Target, a ChrR-like cupin domain-containing protein from Pseudomonadota: MTKYVMKNEREFKDDSAVGHAIPRAVLYDGMGFQTSVVRMYKGQDLGMHRHDSWVQVFVLSGRLHCSIEDRECGPGDYYCVEPGDEHREIGLEDNTDILLIKALPNIQYQVEPQPV

Starting binder, a nanobody (VHH) of 124 residues: QVQLQESGGGLVQAGGSLRLSCAASGRTDSINLLGWFRQAPGKEREFVATVIYGDDSEVYADFVKGRFTLSRDNAKNMVYLQMNSLKPEDTAVYYCGADTENDPGLRISDLAYWGQGTQVTVSS

Predicted structure:
């Protein structure tokens, strides 16, 4: 089923299990992946961590630093993190918004055959 | 693969104390986050206090204001929540929750392992 979440319909929630304020607006959650917009603030340090899932990041606004190759990323920049790779992000500006896609490493997605 | 069991809940007068215990078993070496969460009737489950094993830190919700303290016995795979100066608004089912990730963006709804909960009731 096709879904829309327009920019003005994003609902940022801070429901962190680690008690850190990381507002997130979920755009899609299903089929073994989740797409969200995450908002970071200047000086926010996410600490060294790793995921069990594939994570893709696309910077929508602001600026962040990623420990992988010691890079800064701004609007239009992209990186991904493979399962098990340690990394750390630090927000460099307030209102640093990123598009975050988490996917399980074994995700499979099939489309039903189209009629001829 | 990880089992969590809470204990130590009960009825207590306002101003009193309780100590909750969470026993972890199974593949406990894979746990990178283990914490306490609570749910009052008609409310969503909320963060109380968490041990983050990756950086050896402890995080507390603002509403505890130093009234609650985490402690651990790693030899027994136990995490404790000492709750002092209890108030009627602390009345809830308290859950032990855990995950193999310590991702700072990890949501309560995404935790992989939960206990069955222990009731804490604080009377006036």
């Amino acid at each position: 089923m096709t879904k829309y979440v327009m920019k003005n319909e994003r609902e940022f929630k801070d429901d962190s299990a680690v008690g850190h304020a990381i507002p997130r607006a979920v755009l899609y959650d299903g089929m073994g992946f989740q797409t969200s917009v995450v908002r970071m603030y200047k000086g926010q340090d996410l600490g060294m961590h790793r995921h069990d899932s594939w994570v893709q990041v696309f910077v929508l606004s602001g600026r962040l630093h990623c420990s992988i190759e010691d890079r800064e990323c701004g609007p239009g920049d992209y990186y991904c993190v493979e399962p098990g790779d340690e990394h750390r992000e630090i927000g460099l500006e307030d209102n640093t918004d990123i598009l975050l896609i988490k996917a399980l490493p074994n995700i499979q997605y099939q489309v039903e055959p189209q009629p001829v | 693969q990880v089992q969590l069991q809470e204990s130590g809940g009960g009825l207590v007068q306002a101003g009193g104390s309780l100590r909750l215990s969470c026993a972890a078993s199974g593949r406990t070496d894979s746990i990178n986050l283990l914490g306490w969460f609570r749910q009052a009737p008609g409310k969503e489950r909320e963060f109380v206090a968490t041990v983050i094993y990756g950086d050896d830190s402890e995080v507390y919700a603002d509403f505890v204001k130093g009234r609650f303290t985490l402690s651990r016995d790693n030899a027994k795979n136990m995490v404790y929540l000492q709750m002092n100066s209890l108030k009627p608004e602390d009345t809830a089912v308290y859950y032990c929750g855990a995950d193999t990730e310590n991702d700072p963006g990890l949501r309560i709804s995404d935790l992989a392992y939960w206990g069955q909960g222990t009731q804490v009731t604080v009377s006036s």

The site combines a target loop running from Asp15 to Pro23, a second loop bearing His49, His51 and Asp52, and strand residues including Arg24 and Lys102. The starting binder meets it mainly through CDR3, with further contacts from CDR1, CDR2 and the framework. Numbering is sequential along each chain and follows no antibody scheme.

All structures and effects on binding described here come from computational prediction, not laboratory measurement. Each step mutates the binder and compares the result with the reference, the best design up to that point.

## Step 1: D103N

For mutation D103N, predicted binding is unchanged relative to the reference. In CDR3, Asp103 forms a salt bridge with target Lys102 and hydrogen-bonds to target His51. The neutral asparagine loses both interactions but packs against target His49 and His51, so the negative charge appears dispensable here. Asp103 is retained.

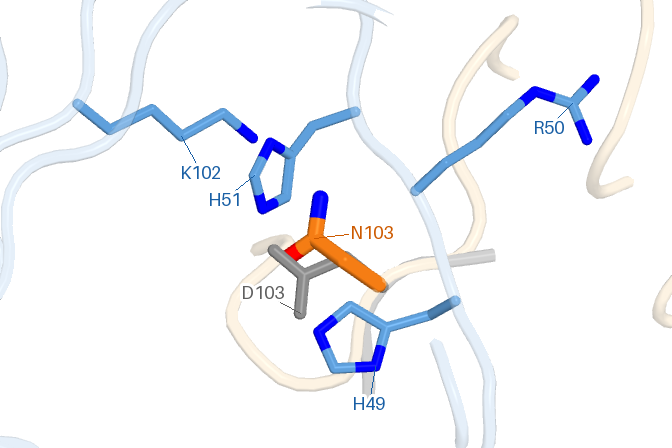
D103N near target His49, His51 and Lys102, with the old side chain gray, the new one orange and target residues blue. Throughout, dashed lines are the polar contacts of just the one model drawn; a bond that most other predictions lack is treated as absent in the text.

## Step 2: L111F

With L111F, predicted binding weakens. Leu111 of CDR3 packs against target Ala17, whereas the phenylalanine variant cannot be placed on the target with confidence. A rigid aromatic ring may fit this position less well than the smaller leucine, which stays.

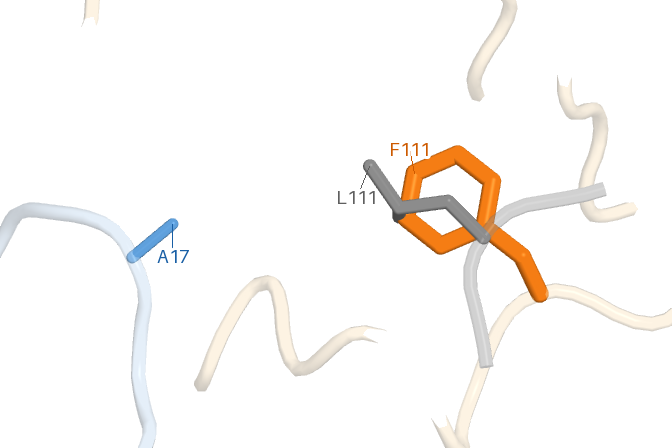
L111F beside target Ala17.

## Step 3: L33E

With L33E, the binder likely ranks below the reference in predicted binding. Leu33 of CDR1 rests on target Val18, and the glutamate variant has no reliable modelled position. A carboxylate is probably a poor partner for this nonpolar side chain, and the mutation is dropped.

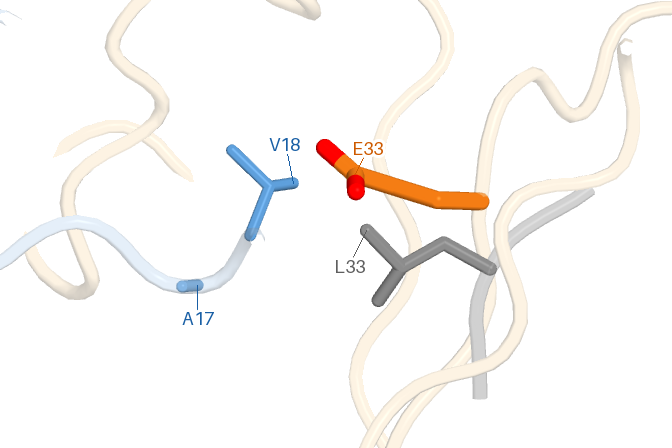
L33E beside target Ala17 and Val18.

## Step 4: I108D

The modelled interface after I108D is plausibly less stable. Ile108 of CDR3 makes a backbone-to-backbone hydrogen bond with target Asp15 and packs against that residue and target Ala17. The variant's binding geometry is uncertain, but aspartate would remove nonpolar surface and bring a like charge toward target Asp15. Ile108 remains.

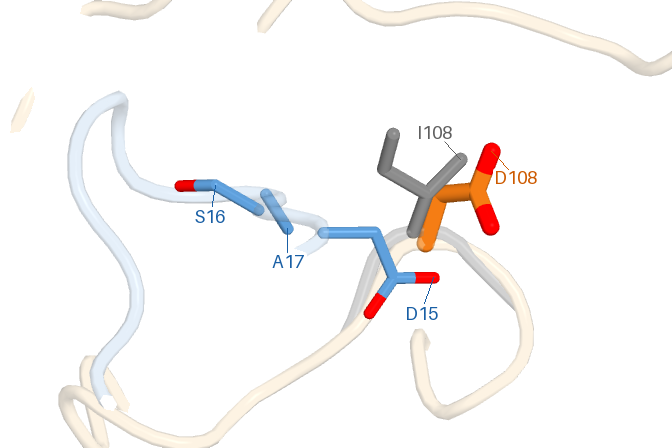
I108D near target Asp15, Ser16 and Ala17.

## Step 5: T50G

Mutation T50G leaves predicted binding about unchanged. Thr50 of CDR2 hydrogen-bonds to the backbone of target Ala17, while glycine makes no consistent contact. Binder Leu33 and Leu106 now pack against that alanine, and binder Asn102 against target His49, which may offset the loss. The reference keeps Thr50.

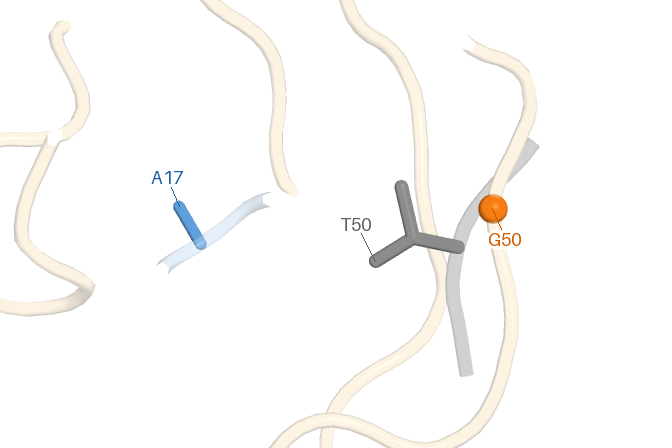
T50G beside target Ala17.

## Step 6: P104G

With P104G, binding is predicted to weaken. Pro104 of CDR3 packs against target Leu46 and His49, and its backbone hydrogen-bonds to target Ser16. The glycine variant adopts no well-defined position on the target. Glycine removes both the ring's packing surface and its restraint on the backbone, and either loss could matter. Proline is kept.

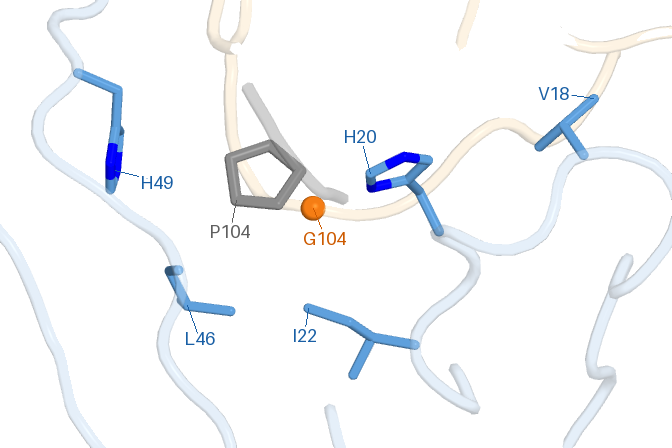
P104G among target Val18, His20, Ile22, Leu46 and His49.

## Step 7: R107N

With R107N, the binder is expected to rank alongside the reference. Arg107 of CDR3 packs against target Arg24, bringing like charges together. Asparagine only grazes target Asp15, Ser16 and Ala17. Relief from repulsion may balance the lost packing, and the reference is unchanged.

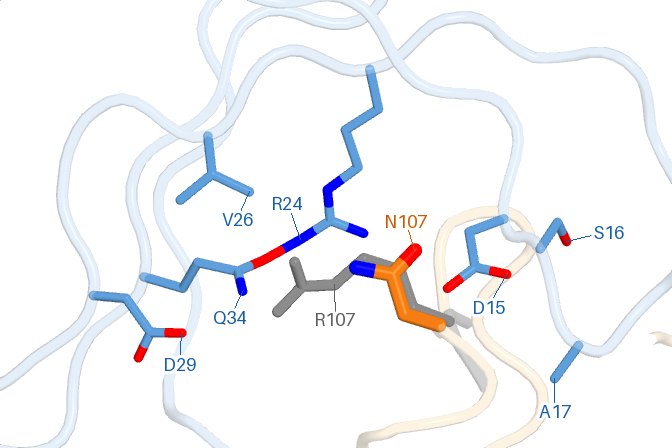
R107N near target Asp15, Ser16, Ala17 and Arg24.

## Step 8: E101I and L111F

After E101I and L111F together, the modelled interface is plausibly less stable. Glu101 of CDR3 forms a salt bridge with target Lys102, packs against target His51 and Asp52, and hydrogen-bonds to the latter's backbone despite their like charges. Leu111 contacts target Ala17. The variant cannot be reliably positioned. Isoleucine cannot make glutamate's polar contacts, but L111F is already unfavorable alone, so the effect of E101I is unresolved. Neither is kept.

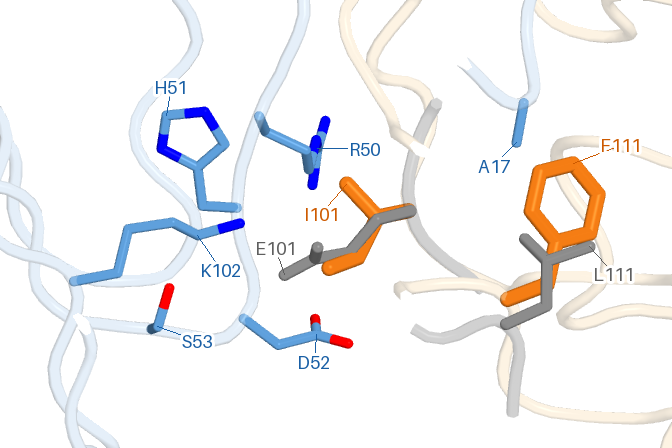
E101I and L111F laid onto the earlier design's pose, near target Ala17, His51, Asp52 and Lys102.

## Step 9: P104F

For mutation P104F, predicted binding is weakened relative to the reference. Phenylalanine offers ample nonpolar surface in place of the proline that sits against target Leu46 and His49, yet no dependable binding geometry emerges. Since both a smaller and a larger residue fare worse, proline's compact shape or backbone rigidity probably matters. Pro104 stays.

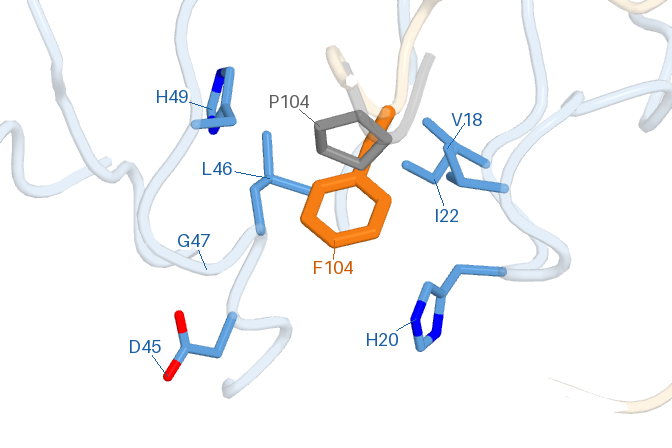
P104F among target Val18, His20, Ile22, Leu46 and His49.

## Step 10: L111W

With L111W, computed binding weakens. Tryptophan replaces the leucine that contacts target Ala17, and the variant's placement is uncertain. This agrees with L111F and suggests that the position accommodates aromatic bulk poorly. The mutation is discarded.

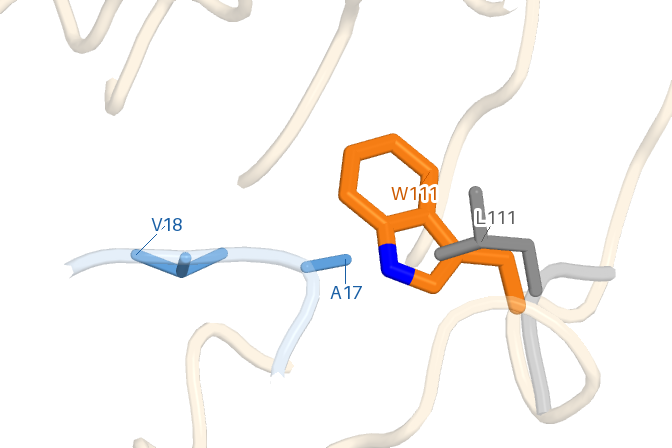
L111W beside target Ala17 and Val18.

## Step 11: L33G and E101Q

With L33G and E101Q, the binder likely falls below the reference in predicted binding. Glycine removes the side chain that rests on target Val18, and glutamine removes the charge that pairs with target Lys102. The model settles on no clear arrangement, and the two effects cannot be separated. Both mutations are dropped.

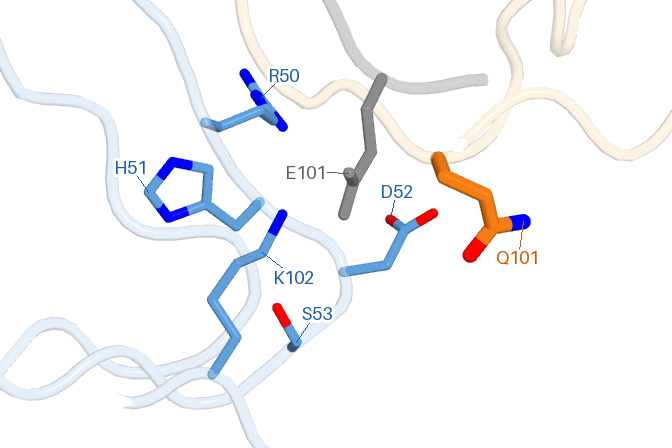
E101Q laid onto the earlier design's pose, near target His51, Asp52 and Lys102.

## Step 12: I52N

The modelled interface after I52N is plausibly as stable as before. Ile52 of CDR2 packs against target Val18, whereas asparagine just brushes target Met48. Binder Phe47 and Thr50 also lose their contacts with target Ala17. The contacts do not explain why these losses are tolerated. Ile52 is retained.

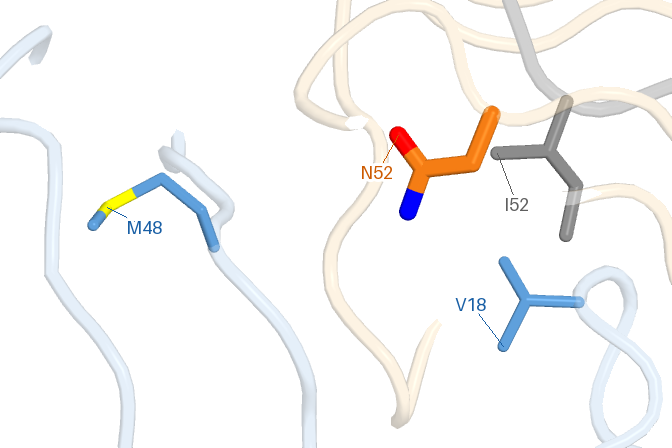
I52N near target Val18 and Met48.

## Step 13: G105L and L106M

Mutations G105L and L106M together improve predicted binding. In CDR3, Gly105 offers only a backbone hydrogen bond to target Arg24. Leucine keeps that bond and packs against target Ile22, Val38 and Leu46. Met106 preserves the backbone-to-backbone hydrogen bond with target Ala17 and adds packing against it. Hydrogen bonds from binder Thr100 to target Asp52 and from binder Pro104 to target Ser16 disappear.

The added nonpolar contact plausibly outweighs these losses, although neither mutation is tested alone. The double mutant becomes the reference.

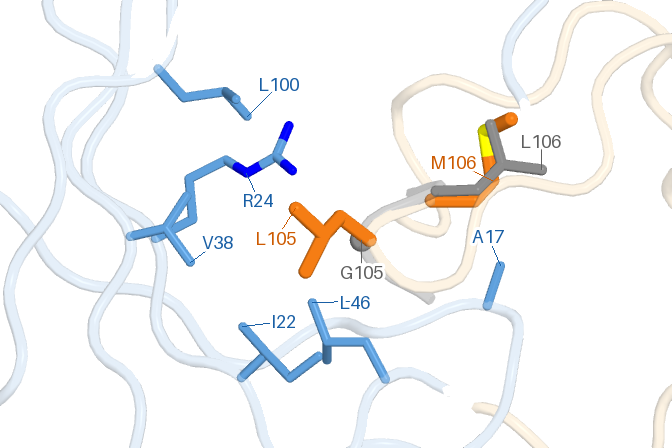
G105L and L106M among target Ala17, Ile22, Arg24, Val38 and Leu46.

## Step 14: R107Y

With R107Y, predicted binding improves. In the current reference, Arg107 packs against target Asp15 and the like-charged Arg24. Tyrosine keeps both contacts, packs against target Ile22 and hydrogen-bonds to its backbone. Binder Ser109 and Asp110 gain hydrogen bonds to target Arg24 and Gln34, respectively, while binder Leu105 loses its bond to target Arg24.

Removing the charge with asparagine brought no gain on the starting design, so tyrosine's advantage probably lies in relieving repulsion while also filling the space. R107Y is carried forward.

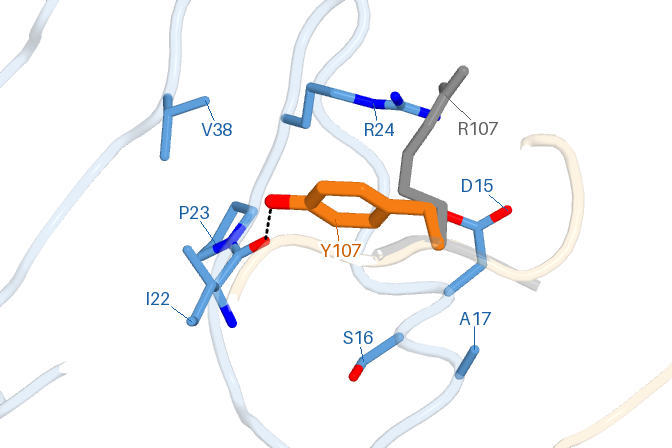
R107Y among target Asp15, Ile22 and Arg24.

## Step 15: D103K

With D103K, the binder is expected to rank below the reference. Asp103 pairs with target Lys102, whereas lysine makes only marginal contact with target His51. Binder Glu101 loses its salt bridge to target Lys102, which pairs with binder Asp110 instead. Glu101 also loses a hydrogen bond to target Ser53, and binder Leu105 leaves target Val38. Because neutral asparagine was tolerated earlier, the penalty probably reflects the added positive charge or length. Asp103 stays.

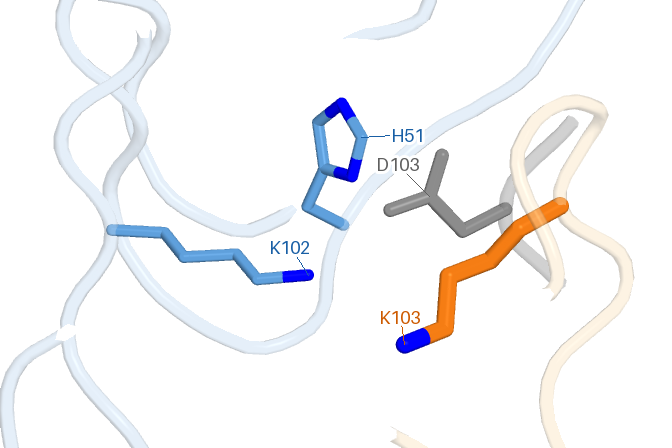
D103K near target His51 and Lys102.

## Step 16: L111F

On the current reference, the modelled interface after L111F is again plausibly less stable. This time phenylalanine packs against target Ala17 as leucine does, but the salt bridge between binder Glu101 and target Lys102 is lost. The ring gains no new partner and may disturb the CDR3 conformation. Leu111 is kept.

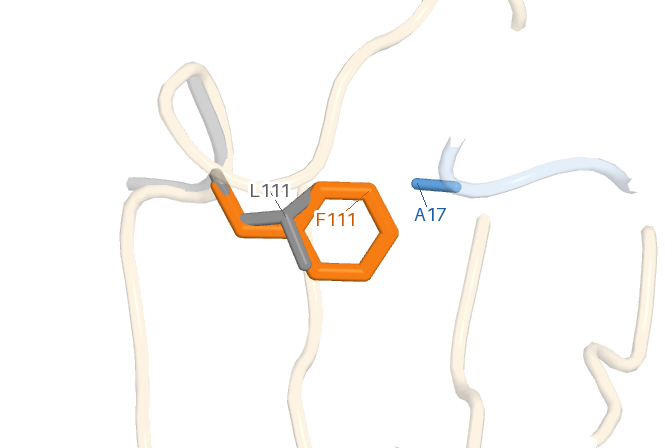
L111F on the updated reference, beside target Ala17.

## Step 17: D110Y

For mutation D110Y, predicted binding is improved relative to the reference. Asp110 of CDR3 forms a salt bridge with target Arg24 and a hydrogen bond with target Gln34, but lies near the like-charged target Asp29. Tyrosine instead packs against target Gln34, Lys102 and Leu104. Binder Glu44, Glu101 and Tyr107 gain packing against target Lys13, His51 and Val38, respectively, while binder Leu105 loses contact with that valine.

Broad packing and the removal of a repulsion appear to be worth more than the lost polar bonds. D110Y joins the reference.

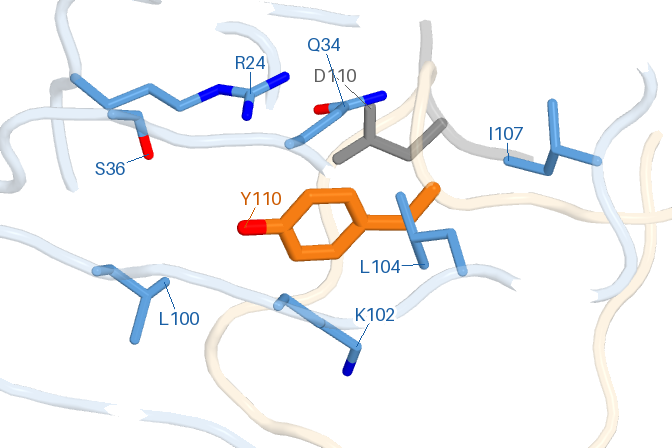
D110Y among target Arg24, Gln34, Lys102 and Leu104.

## Step 18: M106N and Y107N

With M106N and Y107N, predicted binding weakens sharply. Binder Asn106 keeps methionine's backbone bond with target Ala17 and adds a hydrogen bond to target Lys102. Asn107 still touches target Asp15 and bonds to target Gln34, but lacks tyrosine's packing against target Arg24 and Val38 and its bond to target Ile22. Binder Ser109 also loses its bonds to target Arg24 and Gln34.

The new polar contacts seem unable to replace what the larger side chains provide, though each mutation's share is unknown. Neither is adopted.

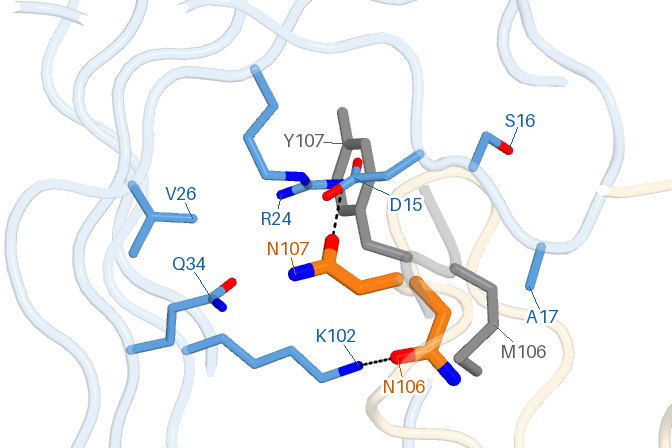
M106N and Y107N near target Asp15, Ala17, Arg24, Gln34 and Lys102.

## Step 19: N102Y

With N102Y, the binder likely ranks above the reference in predicted binding. Asn102 of CDR3 only skims target His49 and Arg50, whereas tyrosine packs against target Val18. Binder Met106 gains packing against target Ala17 and Val18, and binder Leu105 regains target Val38. Binder Tyr107 loses that valine, and binder Leu111 leaves target Ala17. Better burial of the target's nonpolar loop residues probably accounts for the gain, and N102Y is retained.

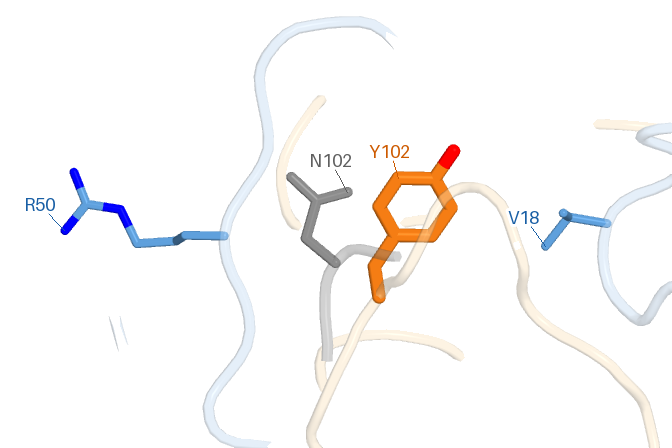
N102Y near target Val18 and Arg50.

## The final design

The best design overall carries N102Y, G105L, L106M, R107Y and D110Y, all in CDR3. Its predicted binding is far better than that of the starting binder, and its interface is modelled with confidence.

Final sequence: QVQLQESGGGLVQAGGSLRLSCAASGRTDSINLLGWFRQAPGKEREFVATVIYGDDSEVYADFVKGRFTLSRDNAKNMVYLQMNSLKPEDTAVYYCGADTEYDPLMYISYLAYWGQGTQVTVSS

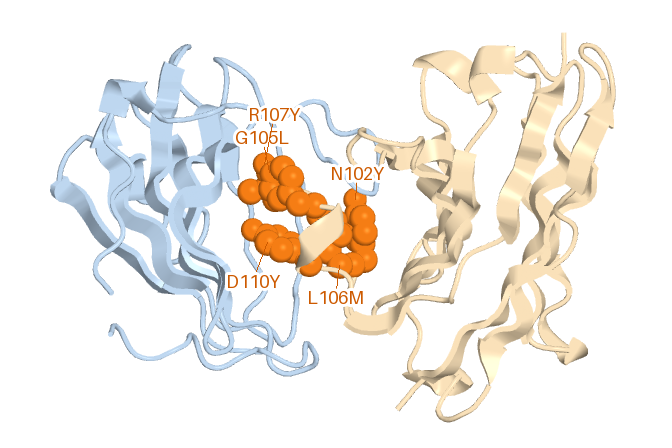
The final complex, with the target pale blue, the binder pale orange and side chains that differ from the start as orange spheres.

## What the predictions favor

The predictions favor nonpolar cover for target Ala17 and Val18, supplied by binder Phe37, Phe47, Ile52, Val59, Tyr102, Met106 and Ile108. The backbones of binder residues 106 and 108 pair with target Ala17 and Asp15. Pro104 suits the surface at target Leu46 and His49, and Leu105, introduced together with Met106, covers target Ile22, Val38 and Leu46.

Uncharged aromatic side chains are favored where the starting binder places a charge near a like one: Tyr107 against target Arg24, and Tyr110 against target Gln34, Lys102 and Leu104. Binder position 103, beside target Lys102, accepts an acidic or neutral polar residue, while single changes at binder positions 50 and 52 have little predicted effect.

The predictions disfavor acidic residues at binder positions 33 and 108, lysine at 103, glycine or phenylalanine at 104, aromatic rings at 111, and asparagine at both 106 and 107. Added bulk appears useful where it reaches new target surface, and costly where a compact side chain already fits.